# Mutating a minibinder against a bacterial antibiotic biosynthesis monooxygenase

Target sequence: MGIARQYVLKAAPGRGDELATALRALADRVRAVPGCEGVEILGDLADEHRFVLLERWASMEAHKRSADLLPKDSFAEVMSILGAKPEAANLTPLHSS

Starting binder, 77 residues: MQSILDFVFNLIMSDDPEDQESMARSFLEEGLEEIRNASPAEFRQAVWLLAQFLEEATDEELRRVIRELLEELLRQQ

Predicted structure:
């Protein structure tokens, strides 16, 4: 059963555009991983520095394998831009079965 | 070779305090060479993020290991 992996990411002041660019590059890499069904980047309309990266995976196992399949340091650039601790969650679709 | 920021990402994003503790202990034992390779900006960011993580962590053993890690990082200055 498919799952969604959600990251909430907030850029340091003035670095929102830089984070958006880094997230697009990261999303391209994630989208290429076997078992990834899509990646969306969403910006918060009330906070120009806050973003949501939403990954869709065929299974939890596919998501777990992605750690070994992504290039090393895939998240380092994103981490360098953040102004808050990143948050993550594993989610299940409740309406799209 | 994993950069300090990639290490911090993997640590913070783990769902399991036991895995987080294990990752932090392994970094203390083998990862300190990555500190010497980190730029000043990477070093500051890593320390700041770990401090934020420590403030929210509730597992006592994990907190102890993260505190030890932060102390060691600050000693490298």

All structures and binding effects here are model predictions, not experimental findings.

## 1. D6S and L49S

Binder Asp6, in helix 1, lies against the like-charged target Asp73. Leu49, in helix 3, grazes target Met79 and Ala84 through Pro86. With both changed to serine, the predicted hold on the target is far looser. No reliable bound arrangement emerges. Losing the leucine may undermine the packing of helix 3, but the two mutations cannot be separated.

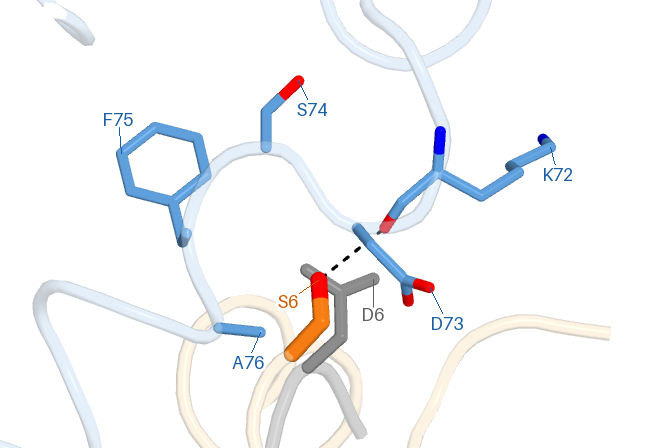
D6S beside target Lys72 through Ala76, with the old side chain gray, the new one orange and target residues blue. Here and below, any dashes link polar atoms that lie close in one sampled model; some don't hold up in repeat predictions, and the text doesn't count them.

## 2. L11V

Binder Leu11, in helix 1, has no lasting contact with the target. Given L11V, the mutant is expected to bind better than the starting design, and it becomes the working design. Valine also stays clear of the target, so contacts do not explain the gain.

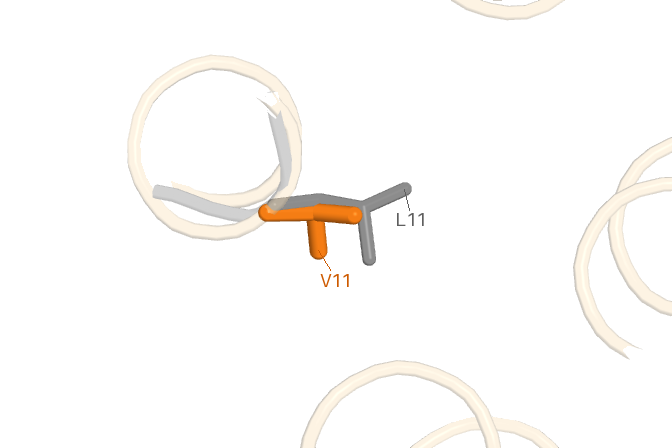
L11V, with no target residue near enough to draw.

## 3. D6E and D15Y

Binder Asp6 touches target Asp73 and hydrogen-bonds to the Phe75 backbone. Asp15, in the loop after helix 1, forms a salt bridge with target Arg5 and a hydrogen bond with Asn90. Predicted affinity drops sharply, and the mutant has no dependable pose. Tyrosine cannot replace the salt bridge, and glutamate keeps a negative charge near target Asp73. Either could contribute.

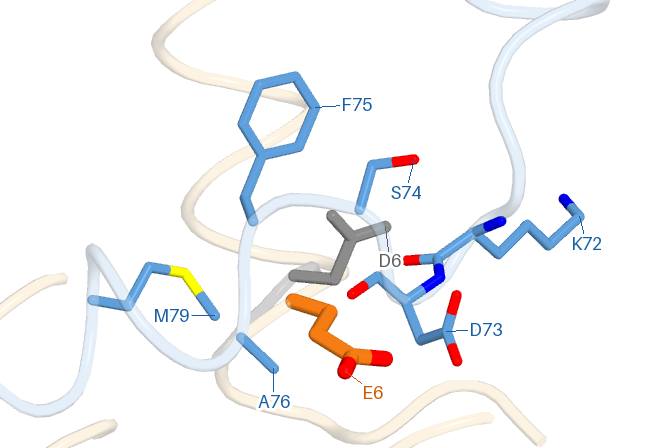
D6E beside target Lys72 through Ala76 and Met79.

## 4. Q45W and L49A

In binder helix 3, Gln45 hydrogen-bonds to the backbone of target Met79 and Leu82, while Leu49 rests on Met79. Modelled affinity is greatly diminished, and the binder cannot be placed with confidence. Tryptophan probably cannot reproduce the amide's bonds, and alanine offers little packing surface. Both mutants that shrink Leu49 fare badly, though neither isolates it.

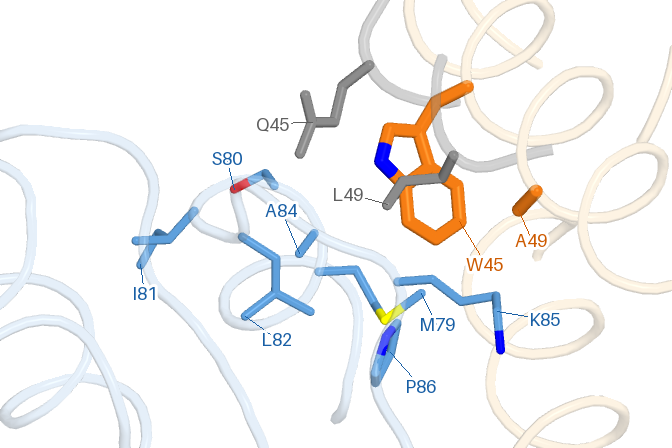
Q45W and L49A beside target Met79 through Leu82 and Ala84 through Pro86.

## 5. Q2R and M13T

Binder Gln2, in the opening loop, brushes target Asp73. Met13, in helix 1, makes a backbone hydrogen bond to target Arg5 and lies against Tyr7, Pro86, Glu87 and Ala88. The mutant is predicted to bind better, and both mutations enter the working design.

Arg2 rests against target Lys72. Thr13 keeps methionine's contacts except Glu87. Binder Val8 gains contact with target Met79, and Phe9 with Pro86, while Ser3 loses its bonds to Asp73. A compact threonine may let helix 1 settle closer, but the gain belongs to the pair.

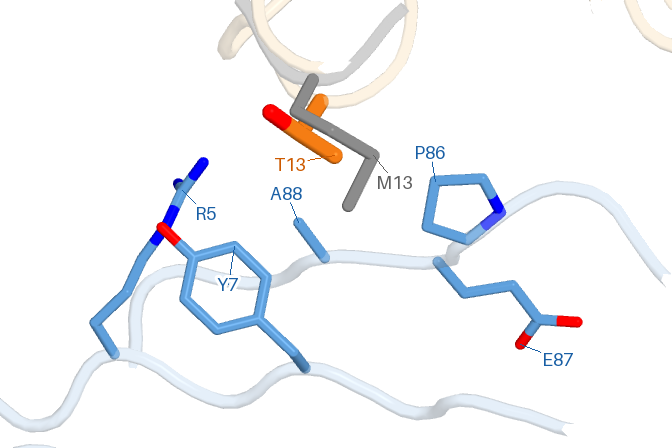
M13T among target Arg5, Tyr7, Pro86, Glu87 and Ala88.

## 6. L5R

Binder Leu5, in helix 1, sits on target Ala76, Met79 and Ser80. The L5R mutant is predicted to perform far worse than the working design. Arginine reaches the same residues, but binder Asp15 loses its salt bridge and Gln45 its bond to the target Leu82 backbone. A charge on this largely nonpolar patch probably unsettles the wider interface.

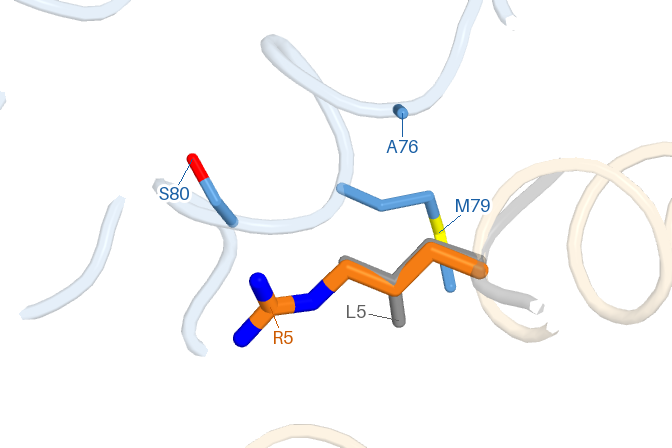
L5R against target Ala76, Met79 and Ser80.

## 7. N10L

Binder Asn10, in helix 1, makes no steady target contact. After N10L, the computed hold is neither tighter nor looser, and the mutation is not kept. Leucine does not engage the target either, which probably explains the tolerance despite small contact shifts nearby.

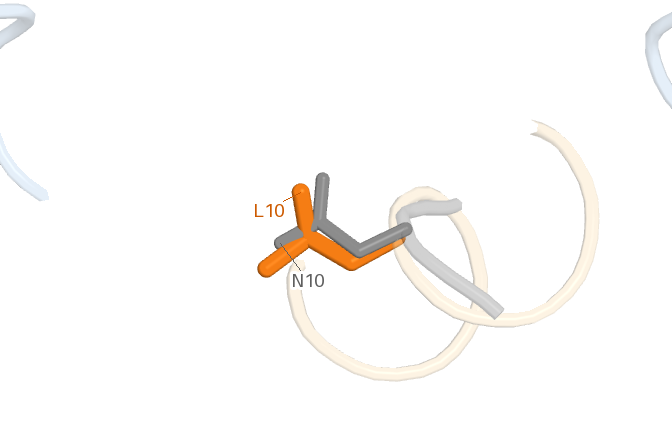
N10L, with no target residue within drawing range.

## 8. W48F

Binder Trp48, in helix 3, covers target Gly83 and Ala84. Given W48F, the mutant is expected to surpass the working design in binding, and it takes its place. Phenylalanine touches only Gly83, but binder Leu49 and Gln52 now meet target Ala84, and Gln45 meets Ser80. Although a few other contacts lapse, the smaller ring may let helix 3 fit this target loop more snugly.

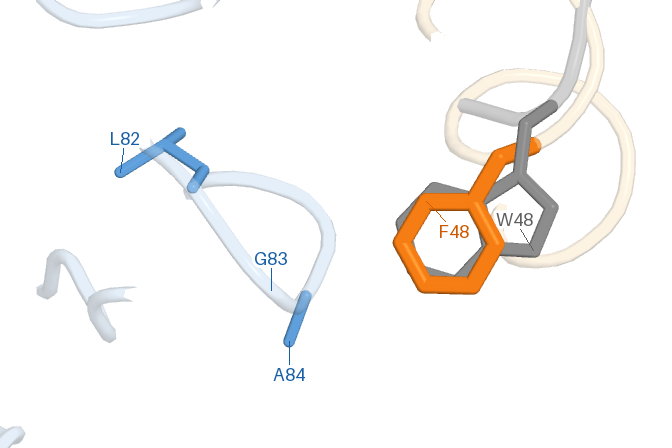
W48F beside target Leu82, Gly83 and Ala84.

## 9. S3P and D6S

Binder Ser3, just before helix 1, skims target Ala76, and Asp6 lies against Asp73. Predicted affinity goes down, so neither mutation is kept. Pro3 contacts target Asp73 and Ala76, and Ser6 hydrogen-bonds to the Lys72 backbone. Proline stiffens the chain and has no hydrogen-bond donor, which may offset these contacts, but its effect is not isolated.

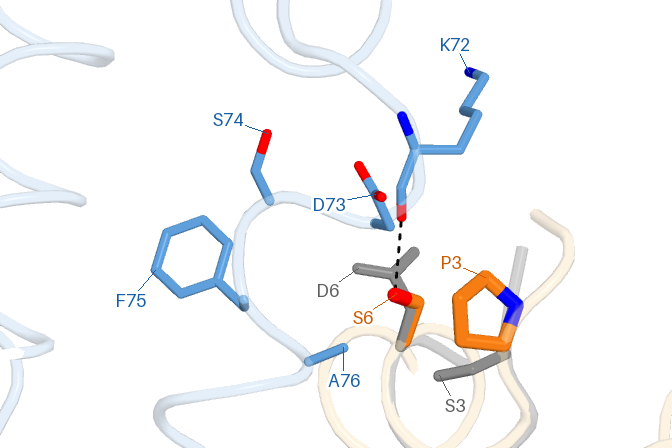
S3P and D6S beside target Lys72 through Ala76.

## 10. F9L

Binder Phe9, in helix 1, nestles among target Tyr7, Phe75 and Met79. With F9L, modelled affinity is diminished. Leucine keeps Phe75 and Met79 and reaches Pro86, but loses Tyr7. The aromatic ring seems to span this hydrophobic site in a way leucine cannot.

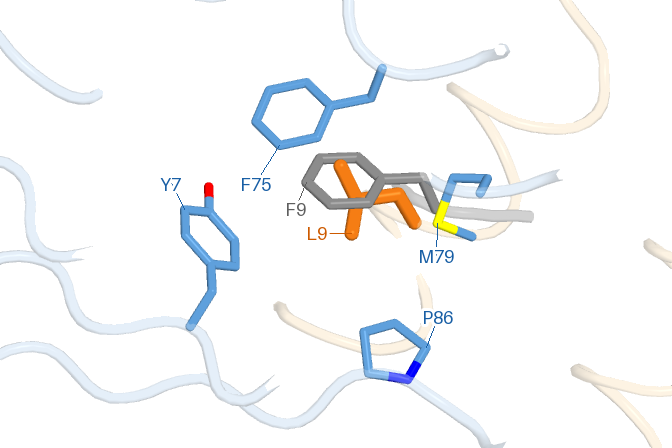
F9L among target Tyr7, Phe75, Met79 and Pro86.

## 11. N10L and E42D

Neither binder Asn10 nor Glu42, in helix 3, touches the target consistently. With both mutations in place, predicted binding is about the same, and the working design stands. The new side chains also stay off the target, consistent with the neutral result for N10L alone.

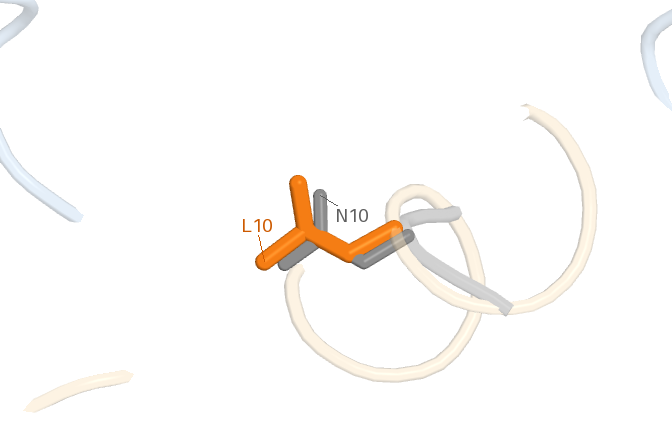
N10L, with no target residue close enough to show.

## 12. Q45N

Binder Gln45 bonds to the backbone of target Met79 and Leu82 and touches Ser80. The Q45N mutant is predicted to perform worse than the working design. Asparagine bonds to the Ser80 backbone instead. Being one carbon shorter, it probably cannot reach glutamine's partners at the end of the target helix.

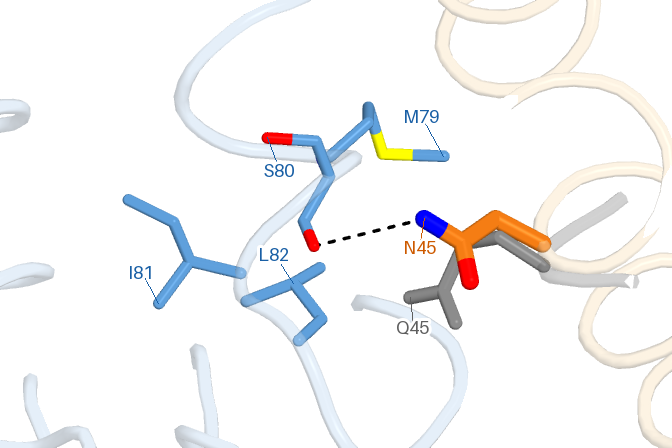
Q45N beside target Met79 through Leu82.

## 13. F9T

Binder Phe9, which contacts target Tyr7, Phe75 and Met79, becomes threonine. The predicted hold is much looser. Thr9 loses Tyr7, and binder Val8 comes away from target Met79. The drop exceeds that for leucine, suggesting that a smaller, more polar side chain fills this site even less well.

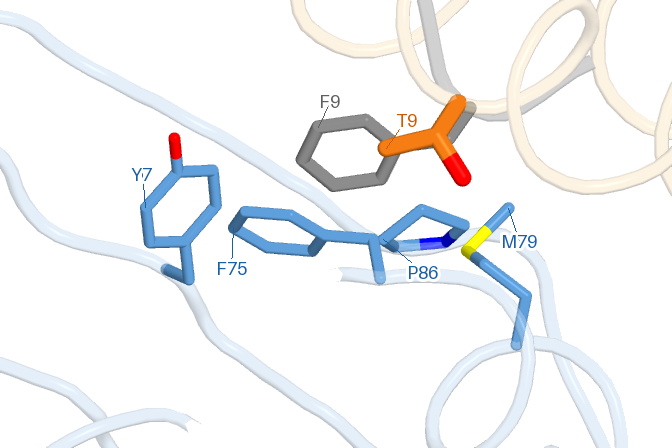
F9T among target Tyr7, Phe75, Met79 and Pro86.

## 14. T13Q

Binder Thr13 makes a backbone bond to target Arg5 and fits against Tyr7, Pro86 and Ala88. Given T13Q, the mutant is expected to fall short of the working design in binding. Glutamine adds a hydrogen bond to Arg5 but gives up the packing that both methionine and threonine supply. Nonpolar contact appears to matter more here than an extra polar bond.

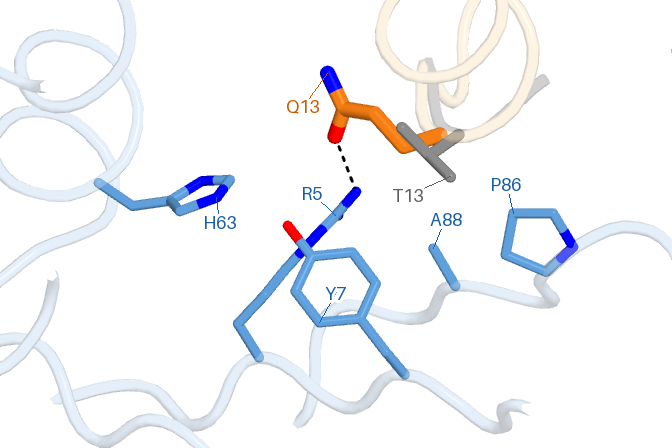
T13Q among target Arg5, Tyr7, His63, Pro86 and Ala88.

## 15. S3Y and E56W

Binder Ser3 lightly touches target Ala76, while Glu56, in helix 3, lies along Lys85 and forms a salt bridge with it. Predicted affinity falls steeply. The binder shifts, with Tyr3 on target Lys72 and Asp73, and Trp56 across Met79 and Gly83 through Pro86. The salt bridges to target Lys85 and Arg5 both disappear. The bulky rings probably gain surface at the cost of charge pairing, though their separate shares are unknown.

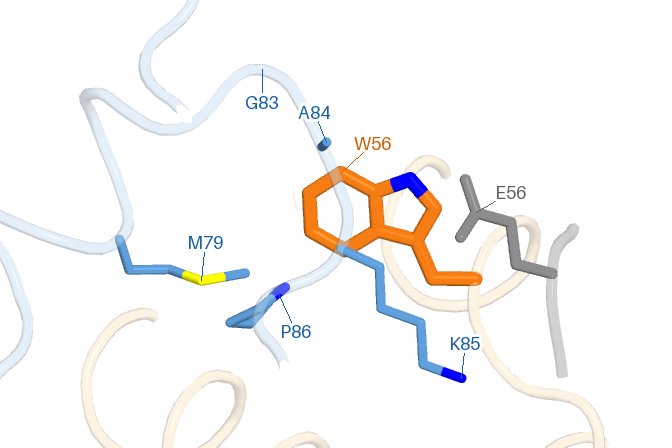
E56W beside target Met79 and Gly83 through Pro86, with the old binder laid onto the new pose.

## 16. F48Y

Binder Phe48 rests on target Gly83. With F48Y, modelled affinity is retained, and phenylalanine stays. Tyrosine keeps the contact and adds a hydrogen bond to the Gly83 backbone. That bond may merely replace one to water, leaving the two similarly sized rings equivalent.

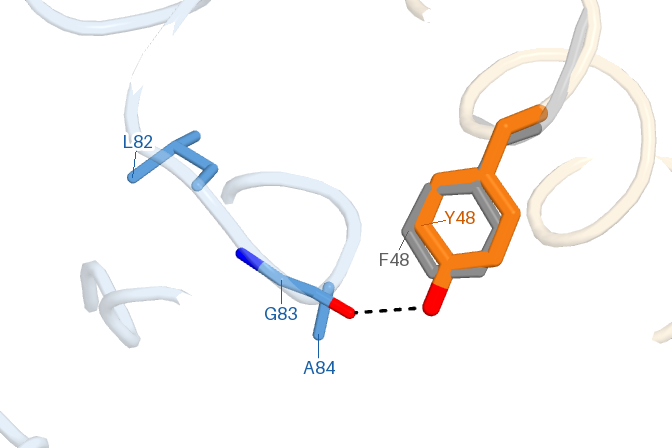
F48Y beside target Leu82, Gly83 and Ala84.

## 17. D6S and L32K

Binder Asp6 lies against target Asp73, and Leu32, in helix 2, has no regular target contact. This mutant is predicted to bind better and becomes the working design. Ser6 hydrogen-bonds to target Asp73 and the Lys72 backbone, while Lys32 stays off the interface.

Replacing an acid next to another acid with a hydrogen-bond donor is a plausible benefit. The earlier losses with D6S may therefore reflect L49S and S3P. Still, D6S is never tested alone, and L32K may contribute indirectly.

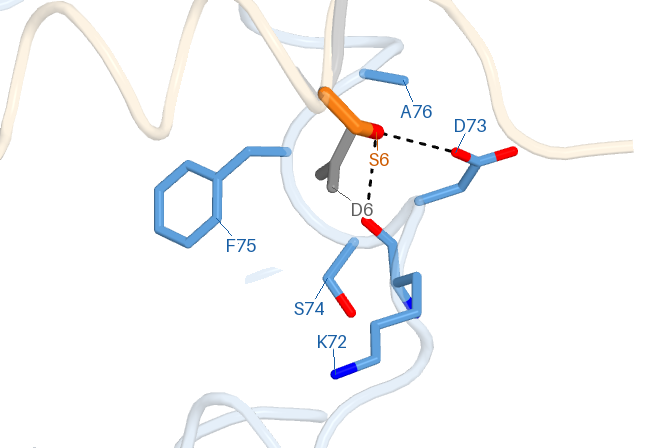
D6S beside target Lys72 through Ala76.

## 18. M1P and V8L

Binder Met1, at the chain's start, grazes target Asp73, and Val8, in helix 1, sits on Met79. The mutant is predicted to perform worse than the working design. Pro1 only brushes target Lys72 and Asp73, and Leu8 has little contact with Met79 despite its size. Binder Ser3 and Ser6 lose their bonds to target Asp73. Either mutation may disturb the seating of helix 1.

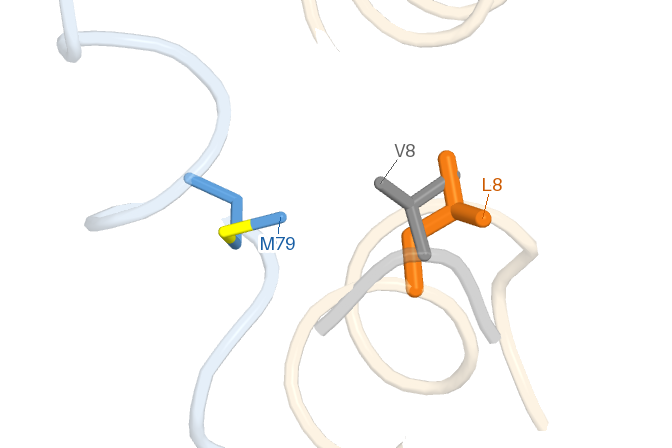
V8L beside target Met79.

## 19. D19E

Binder Asp19, in helix 2, has no persistent target contact. After D19E, the computed hold is essentially unchanged, and the mutation is not kept. The longer glutamate forms a salt bridge with target Lys64, but such a peripheral pair may gain little in competition with water.

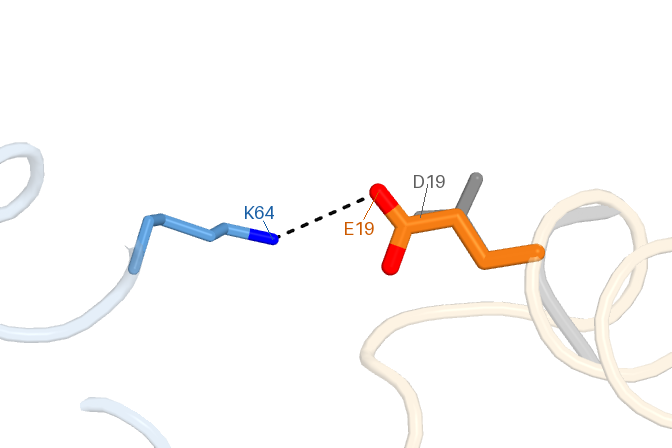
D19E beside target Lys64.

## What this target wants from a binder

The best design is mutant 17, carrying Q2R, D6S, L11V, M13T, L32K and W48F. It is predicted to bind far better than the start, with a confidently modelled interface.

Final sequence: MRSILSFVFNVITSDDPEDQESMARSFLEEGKEEIRNASPAEFRQAVFLLAQFLEEATDEELRRVIRELLEELLRQQ

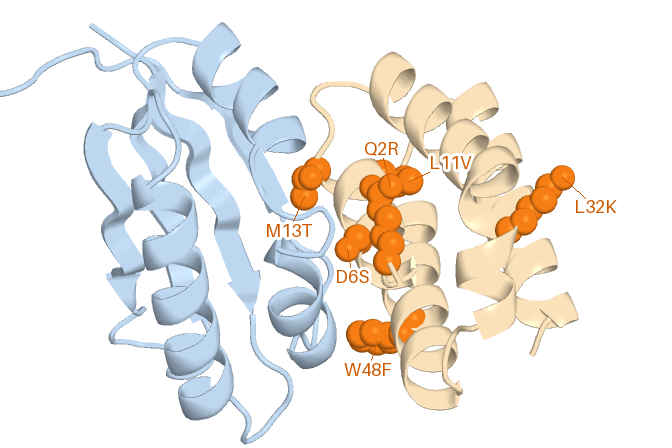
The final complex, with the target pale blue, the binder pale orange and side chains that differ from the start as orange spheres.

On binder helix 1, the predictions favor a nonpolar face over target Tyr7, Phe75 and Met79, with leucine at 5, valine at 8 and an aromatic ring at 9. Position 13 suits a side chain such as threonine that packs on target Tyr7, Pro86 and Ala88. Near target Asp73, the best design uses small hydrogen-bond donors, Ser3 and Ser6.

On helix 3, they favor glutamine at 45 to reach the target backbone, phenylalanine or tyrosine at 48 over Gly83, and keeping Leu49. Binder Asp15 and Glu56 pair with target Arg5 and Lys85, and both seem worth preserving, although each is only mutated alongside another residue.

The predictions argue against arginine at binder position 5, smaller side chains at 9, glutamine at 13 and a shorter amide at 45. Prolines near the chain's start and bulky replacements for the salt-bridging acids are also suspect, on evidence from double mutants only. An added hydrogen bond or salt bridge need not improve predicted binding, especially when it costs existing packing.